Mutating a nanobody against an actinomycete glutaredoxin

The starting design was a nanobody of 117 residues, modelled with all three of its binding loops against a helix and a neighbouring strand of a glutaredoxin from Actinomycetes. All structures and binding effects described here were computed, and only experiments could confirm them.

Target sequence: MSGSQPSERSLGTVRPREHHDPRRRVTLVTAPACHLCEDAYTLLTERAEQGLLQLTVVEMQSPQGESLIARHRPPLFPMVLLDDRLLSCGRLSRGKLDRVLESPV

Starting nanobody, numbered sequentially rather than by an antibody scheme: QVQLVESGGGLVQAGDSLRLSCAASGRTSDYDTLGWFRQAPGKERERVASIQTLSGETDYADSVKGRFTISRDNAKRTLYLQMNTLKPEDTAVYYCAALRFGIPRYWGQGTQVTVSS

In silico complex, binder last:
């Protein structure tokens, strides 16, 4: 595995690991016609634009979505993962998110 | 509202390379993914490649893996598709699309790519 910090820009690019990306990785698993997914996307996009996280959006019916749902068995959508661990299902709390993003990795 | 304008299509020979561009303008909050789709005469429009706007993660149709590369210039709001080792089967109208939660919401007008043998 590889990464490079000094020779690469941090925006929108997969990088070889020399150093891991210090941004927390967030995965938003969405459902169709889902207002809570829209709310979560807005909040997460704001934090990603501030450089606090890297956001990946996954549809529930995609192969990746189906795998994540089988693994985590969410009772509600959206499902939000932080560094591959379940953070929330359903409404994403702004306060909870910000508290977690301030914590050391 | 999002507007997408493709360019760079044309007539090339098998084995050639071609680079498509898509200028995106308008509200970036309306999409989480940009992609290229194509439609050959008499066929359904199919996904070719996509890139997530915030993570940069990419996805490709099996038929183009290893030959096509999707990329984005965030500063210019421009999406690219580098198409190498073109085959006659790649002949199609290529569309830029902006997607929200897997659903295409906005389309460009399309650019014709024709690959002669």
């Amino acid at each position: 595995m590889s990464g490079s910090q000094p020779s690469e820009r941090s925006l929108g690019t997969v990088r070889p690991r020399e150093h891991h990306d210090p941004r927390r990785r967030v995965t938003l698993v969405t459902a169709p016609a889902c207002h809570l997914c829209e709310d979560a996307y807005t909040l997460l996009t704001e934090r990603a634009e501030q450089g606090l996280l890297q956001l990946t959006v996954v549809e529930m019916q995609s192969p990746q979505g189906e795998s994540l749902i089988a693994r985590h068995r969410p009772p509600l959508f959206p499902m939000v993962l932080l560094d591959d661990r379940l953070l929330s299902c359903g409404r994403l709390s702004r306060g909870k998110l910000d508290r977690v993003l301030e914590s050391p990795v | 509202q999002v507007q997408l304008v493709e360019s760079g299509g044309g007539l090339v020979q098998a084995g050639d390379s071609l680079r498509l561009s898509c200028a995106a303008s308008g509200r970036t909050s309306d999409y989480d993914t940009l992609g290229w789709f194509r439609q050959a005469p008499g066929k359904e429009r199919e996904r070719v490649a996509s890139i997530q706007t915030l993570s940069g993660e990419t996805d490709y149709a099996d038929s183009v893996k290893g030959r096509f590369t999707i990329s984005r210039d965030n500063a210019k709001r421009t999406l690219y598709l580098q198409m190498n080792t073109l085959k006659p089967e790649d002949t199609a109208v290529y569309y830029c699309a902006a997607l929200r939660f897997g659903i295409p919401r906005y389309w460009g007008q399309g650019t014709q790519v024709t690959v002669s043998s």

The binder's CDR2 loop followed the target strand from Leu55 to Val57, with binder Gln52 and Ser55 hydrogen bonding to its backbone. CDR1 and CDR3 gathered around Tyr41 on the target helix. There, binder Phe101 lay between helix and strands, and binder Arg100 formed a salt bridge with target Glu38.

The first design, Glu57→Arg in CDR2, ranked about level with the start, which remained the running best. Glutamate had packed against target Thr56 and hydrogen bonded to it. Arginine kept only the packing, suggesting that in this pose a long side chain of either charge would serve.

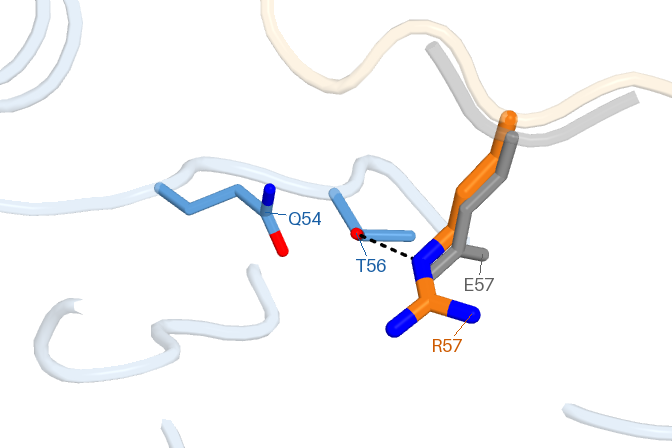
Binder Glu57→Arg beside target Gln54 and Thr56, with the old side chain in gray, the new one in orange and target residues in blue. The close-ups each come from a single predicted structure, whose polar contacts are dashed; the text counts only contacts that most of the models share.

Asp32→Gly in CDR1 was predicted to be deleterious. Aspartate had rested against target Tyr41 and Val57, and the variant could not be placed reliably. Glycine removes the side chain and frees the backbone, either of which may have unsettled the loop.

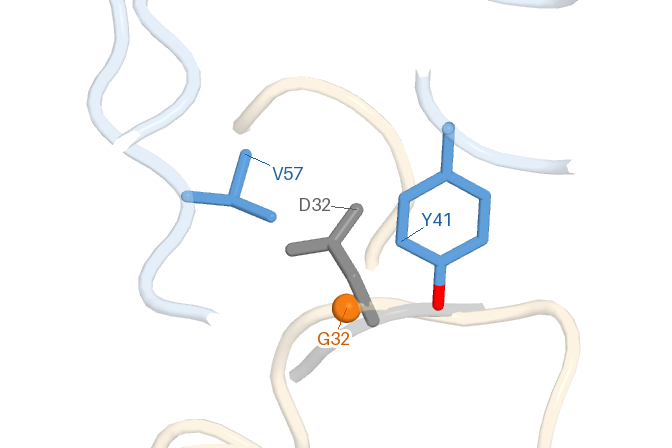
Binder Asp32→Gly, overlaid on the earlier pose, with target Tyr41 and Val57.

With Phe101→Ile in CDR3, the nanobody was expected to be a weaker binder. The ring had touched target Thr30, Cys37, Glu38, Tyr41 and Val57, whereas isoleucine yielded no trustworthy pose. Although also hydrophobic, it is shorter and branches near the backbone, so it probably could not fill the same space.

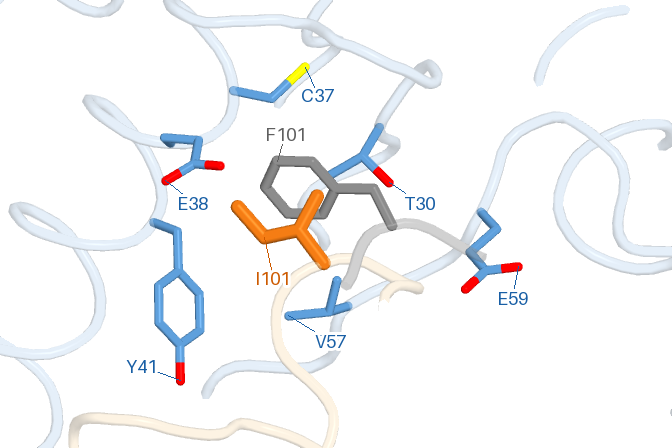
Binder Phe101→Ile among target Thr30, Cys37, Glu38, Tyr41 and Val57.

Asp30→Arg in CDR1 ranked far higher and became the running best. Aspartate had made no lasting contact, and arginine only grazed target Tyr41, but the pose shifted. New hydrogen bonds joined the backbone of binder Asp32 to target Tyr41, the backbones of binder Leu54 and target Leu55, and binder Ser55 to target Thr56. The gain may have come from this reseating, perhaps helped by removing negative charge near an acidic surface.

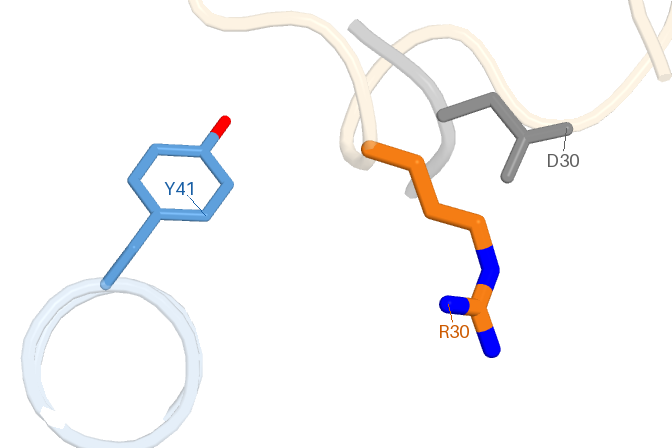
Binder Asp30→Arg near target Tyr41, with the old binder overlaid on the new pose.

On that Arg30 background, Leu34→Met in CDR1 was predicted to be strongly deleterious. Neither residue steadily touched the target. However, binder Gln52 moved its packing from target Thr56 to Val57, and binder Leu54 lost its contact with target Ala48 and its backbone bond to Leu55. Leu34 may therefore support the loops from within the nanobody.

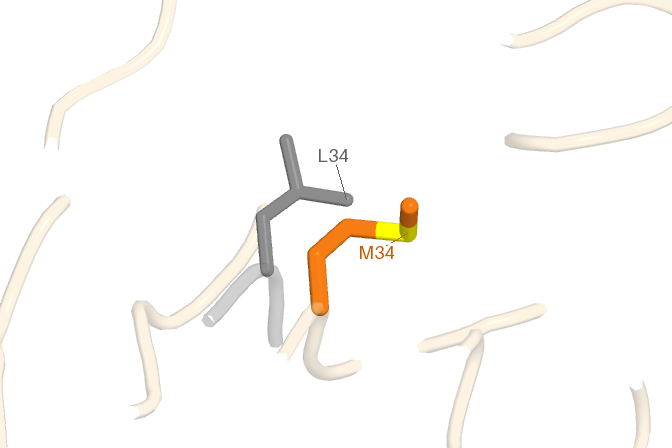
Binder Leu34→Met, with no target residue near enough to draw.

Glu57→Ile ranked lower than the running best. In the shifted pose, glutamate formed a salt bridge with target Arg25 in addition to its Thr56 contacts. Isoleucine, which offers neither charge nor hydrogen bonding, merely brushed Thr56. Binder Leu54 and Ser55 also lost their backbone bonds to target Leu55, suggesting that the disturbance spread along CDR2.

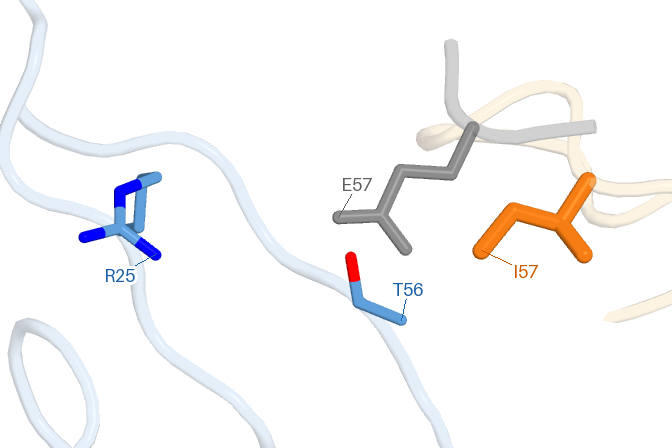
Binder Glu57→Ile with target Arg25 and Thr56.

The design carrying Ile103→Val in CDR3 was expected to be a weaker binder. Neither side chain held a target contact, so direct interactions did not explain the result. Elsewhere, the backbone bond from binder Leu54 to target Leu55 disappeared, as did the salt bridge from binder Glu57 to target Arg25.

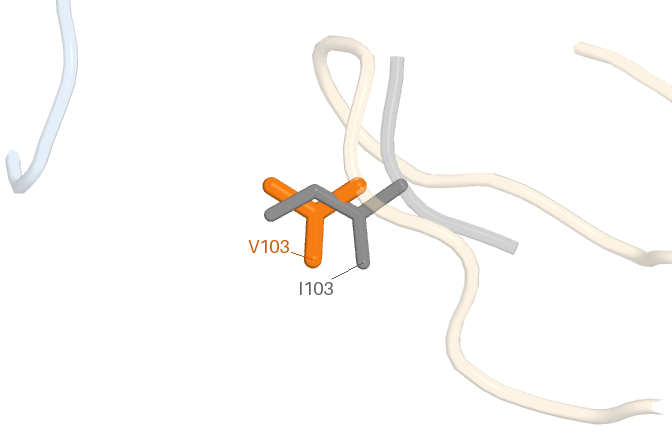
Binder Ile103→Val, with no target residue within drawing distance.

Glu57→Ser ranked far lower. Serine gave up the salt bridge to target Arg25 and the hydrogen bond to Thr56, which it scarcely reached, and binder Leu54 again lost its backbone bond. Taken with arginine and isoleucine, this suggested that the position needed length as well as polarity, although arginine had been tried only in the original pose.

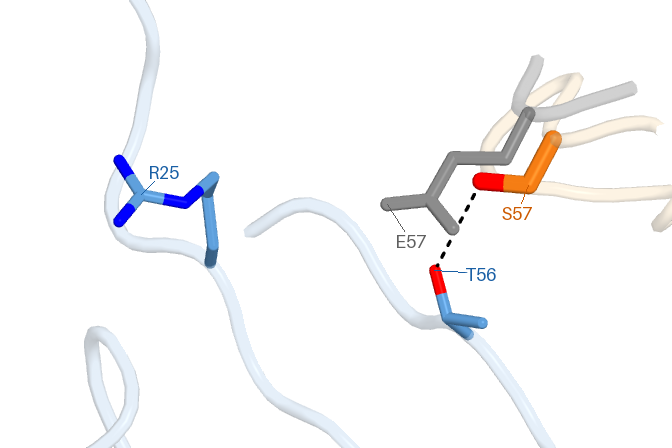
Binder Glu57→Ser with target Arg25 and Thr56.

Leu54→Tyr in CDR2 was predicted to be strongly beneficial and joined Arg30 in the running best. Leucine had packed against target Thr45, Ala48 and Leu55. Tyrosine kept those contacts and the backbone bond to Leu55, and also reached target Glu49, packing against it and forming a hydrogen bond. The pose shifted, at the cost of a bond from the side chain of binder Ser55 to the backbone of target Leu55. A ring tipped with a hydroxyl seemed well suited to a largely nonpolar patch with a carboxylate at its edge.

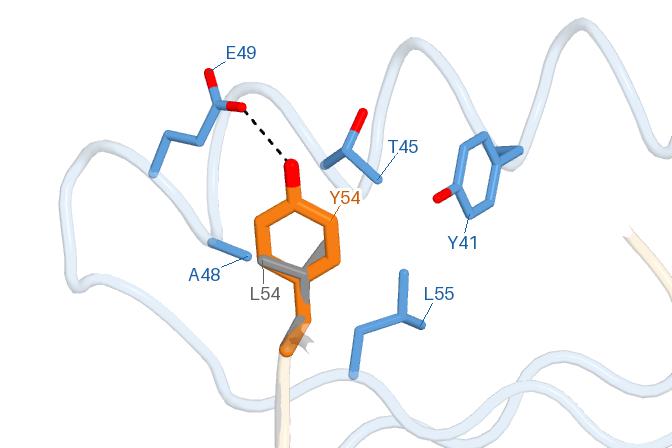
Binder Leu54→Tyr with target Tyr41, Thr45, Ala48, Glu49 and Leu55.

Tyr54→Val was expected to give a much weaker binder. Valine lost target Glu49 and only skimmed Tyr41, Thr45, Ala48 and Leu55. As the pose moved, binder Ser55 lost its hydrogen bonds to the strand, and new contacts, including a bond from binder Thr53 to target Tyr41, did not compensate. Valine was probably too short to span helix and strand.

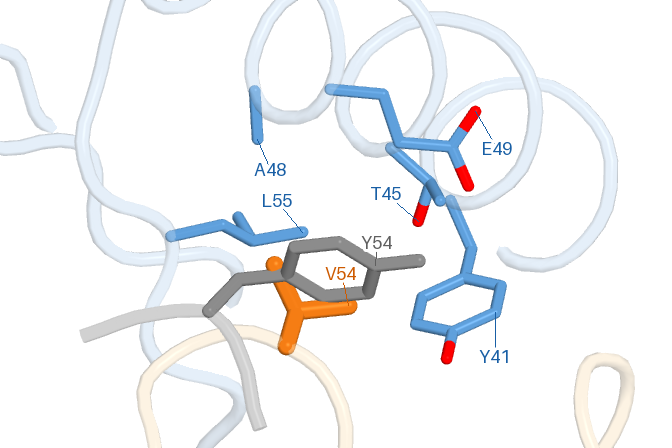
Binder Tyr54→Val with target Tyr41, Thr45, Ala48, Glu49 and Leu55.

Gln52→Phe in CDR2 ranked far lower than the running best. Glutamine had lain against target Thr56 and hydrogen bonded to the backbone of Val57, while the variant had no dependable pose. An exposed strand backbone needs polar partners, and a bulky phenyl ring cannot supply one.

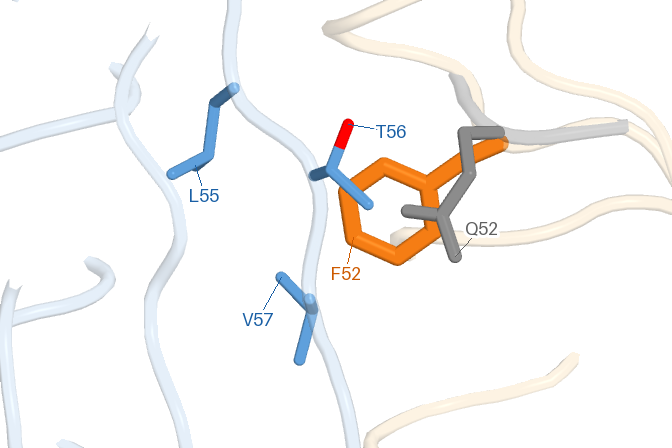
Binder Gln52→Phe, overlaid on the earlier pose, with target Leu55, Thr56 and Val57.

In the same loop, Ser55→Tyr was predicted to be highly deleterious. Serine had paired its backbone with target Leu55 and hydrogen bonded to Thr56. With tyrosine the placement became uncertain, plausibly because a large ring did not fit where the two backbones drew so close.

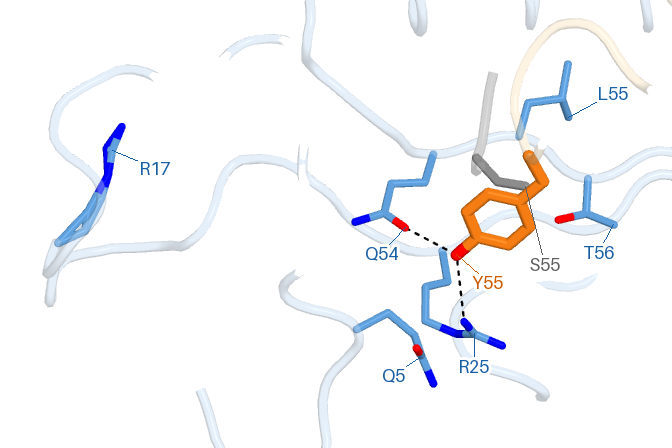
Binder Ser55→Tyr with target Gln5, Arg17, Arg25, Gln54, Leu55 and Thr56.

A nanobody with Phe101→Leu was expected to be a far weaker binder. Leucine retained target Cys37, Glu38 and Tyr41 on the helix but lost Thr30 and Val57 on the strands. The backbone bond from binder Ser29 to target Tyr41 and the salt bridge from binder Glu57 to target Arg25 also went. As with isoleucine, hydrophobicity without reach appeared insufficient.

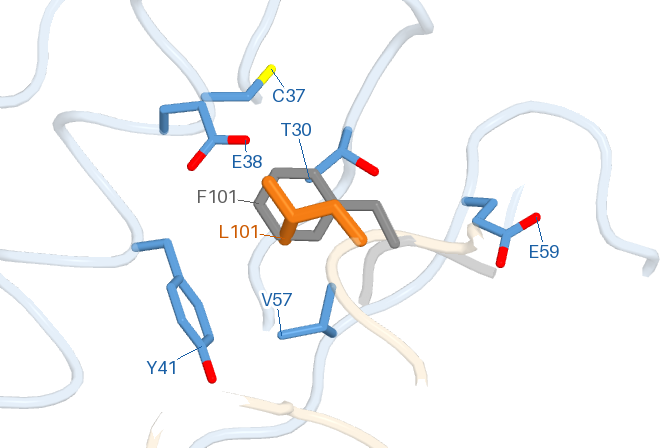
Binder Phe101→Leu among target Thr30, Cys37, Glu38, Tyr41 and Val57.

Phe101→Arg was predicted to be roughly neutral, and the running best kept phenylalanine. In a shifted pose, arginine still packed against target Thr30 and Tyr41, though no longer against Cys37 or Val57. It added hydrogen bonds to Thr30 and the backbone of Ala31, and a salt bridge with Glu38. Long and flat at its tip, arginine may have traded packing for polar bonds in a way the shorter aliphatic residues could not.

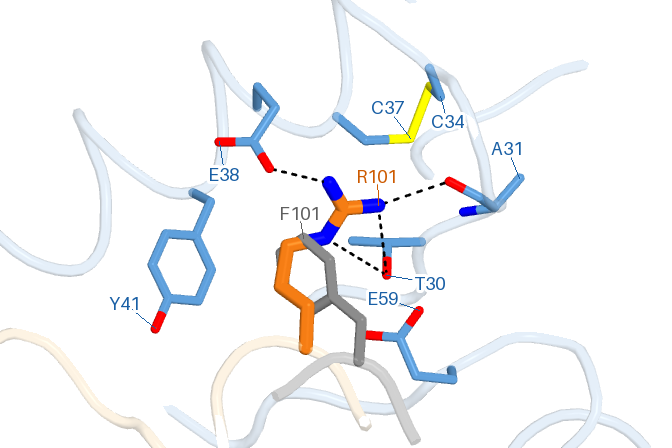
Binder Phe101→Arg among target Thr30, Ala31, Cys37, Glu38 and Tyr41.

The Gln52→Asp design ranked much lower. No convincing pose emerged once glutamine's contacts with target Thr56 and the Val57 backbone were removed. Aspartate is shorter and, when charged, cannot donate a hydrogen bond. Together with phenylalanine, it pointed to a need for the reach and bonding pattern of glutamine's amide.

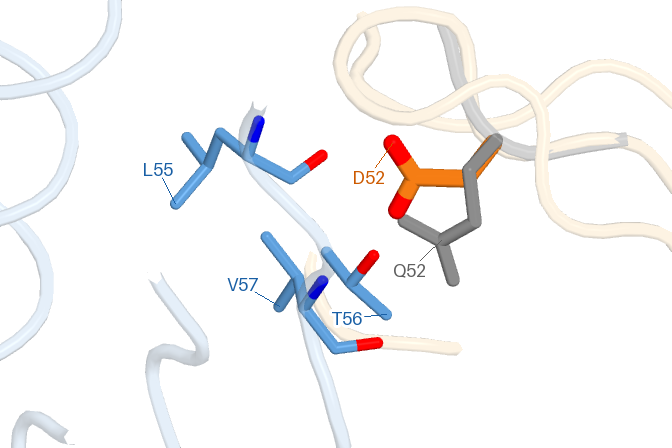
Binder Gln52→Asp, overlaid on the earlier pose, with target Leu55, Thr56 and Val57.

Ser55→Asp was predicted to be strongly deleterious. Where serine had bonded to target Leu55 and Thr56, aspartate left the complex without a well-defined arrangement. Stripping water from a carboxylate is costly, and this result and the tyrosine one both suggested a site for a small, uncharged residue.

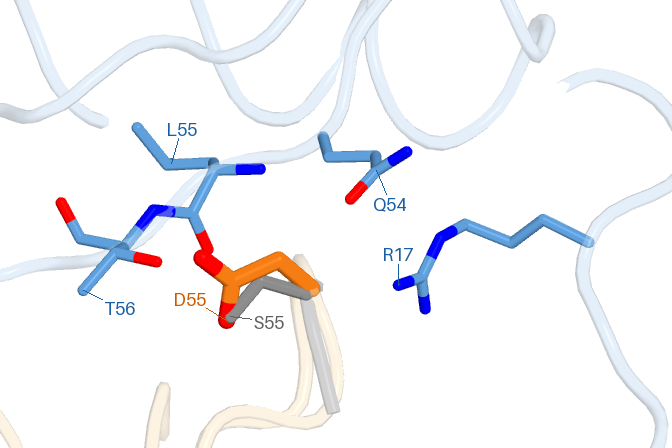
Binder Ser55→Asp, overlaid on the earlier pose, with target Arg17, Gln54, Leu55 and Thr56.

With Tyr54→Ala, the design was expected to be a much weaker binder. It could not be positioned with confidence, and a methyl group could hardly replace tyrosine's coverage of target Thr45, Ala48, Glu49 and Leu55. Across alanine, valine, leucine and tyrosine, the predictions seemed to reward reach over this patch.

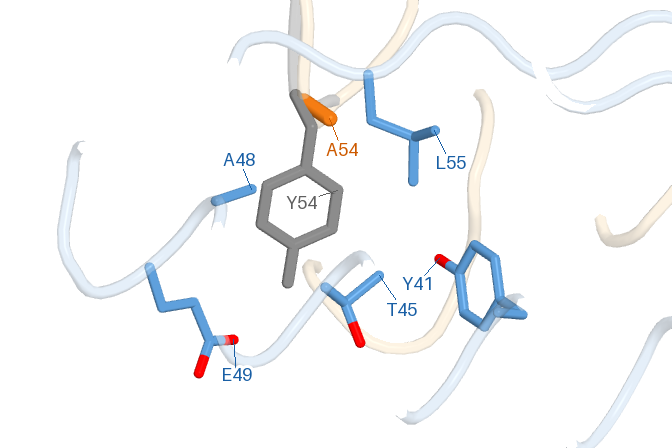
Binder Tyr54→Ala, overlaid on the earlier pose, with target Tyr41, Thr45, Ala48, Glu49 and Leu55.

The best design overall was Asp30→Arg/Leu54→Tyr. It ranked far higher than the start, and its interface was predicted with confidence.

Final sequence: QVQLVESGGGLVQAGDSLRLSCAASGRTSRYDTLGWFRQAPGKERERVASIQTYSGETDYADSVKGRFTISRDNAKRTLYLQMNTLKPEDTAVYYCAALRFGIPRYWGQGTQVTVSS

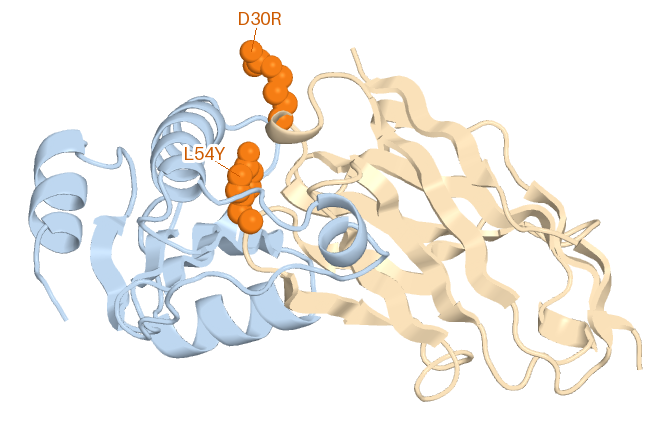
The whole final complex, with the target in pale blue, the binder in pale orange and the changed side chains, Arg30 and Tyr54, as orange spheres.

Against this target, the predictions favored a CDR2 held closely along the strand from Leu55 to Val57. On the binder, that meant glutamine's amide at 52, a small neutral serine at 55, and a long polar residue at 57, where glutamate could pair with target Arg25. Tyrosine at 54 linked the strand to the helix as far as target Glu49.

Around target Tyr41, they favored keeping binder Asp32 and having a side chain at 101 that also reached target Thr30, either phenylalanine or arginine. Arginine was preferred to aspartate at binder position 30, despite little direct contact. The changes to avoid, by these predictions, were shorter side chains at 32, 54, 57 or 101, aromatic or acidic residues at 52 and 55, and even conservative replacements of Leu34 and Ile103, which mattered without steadily touching the target.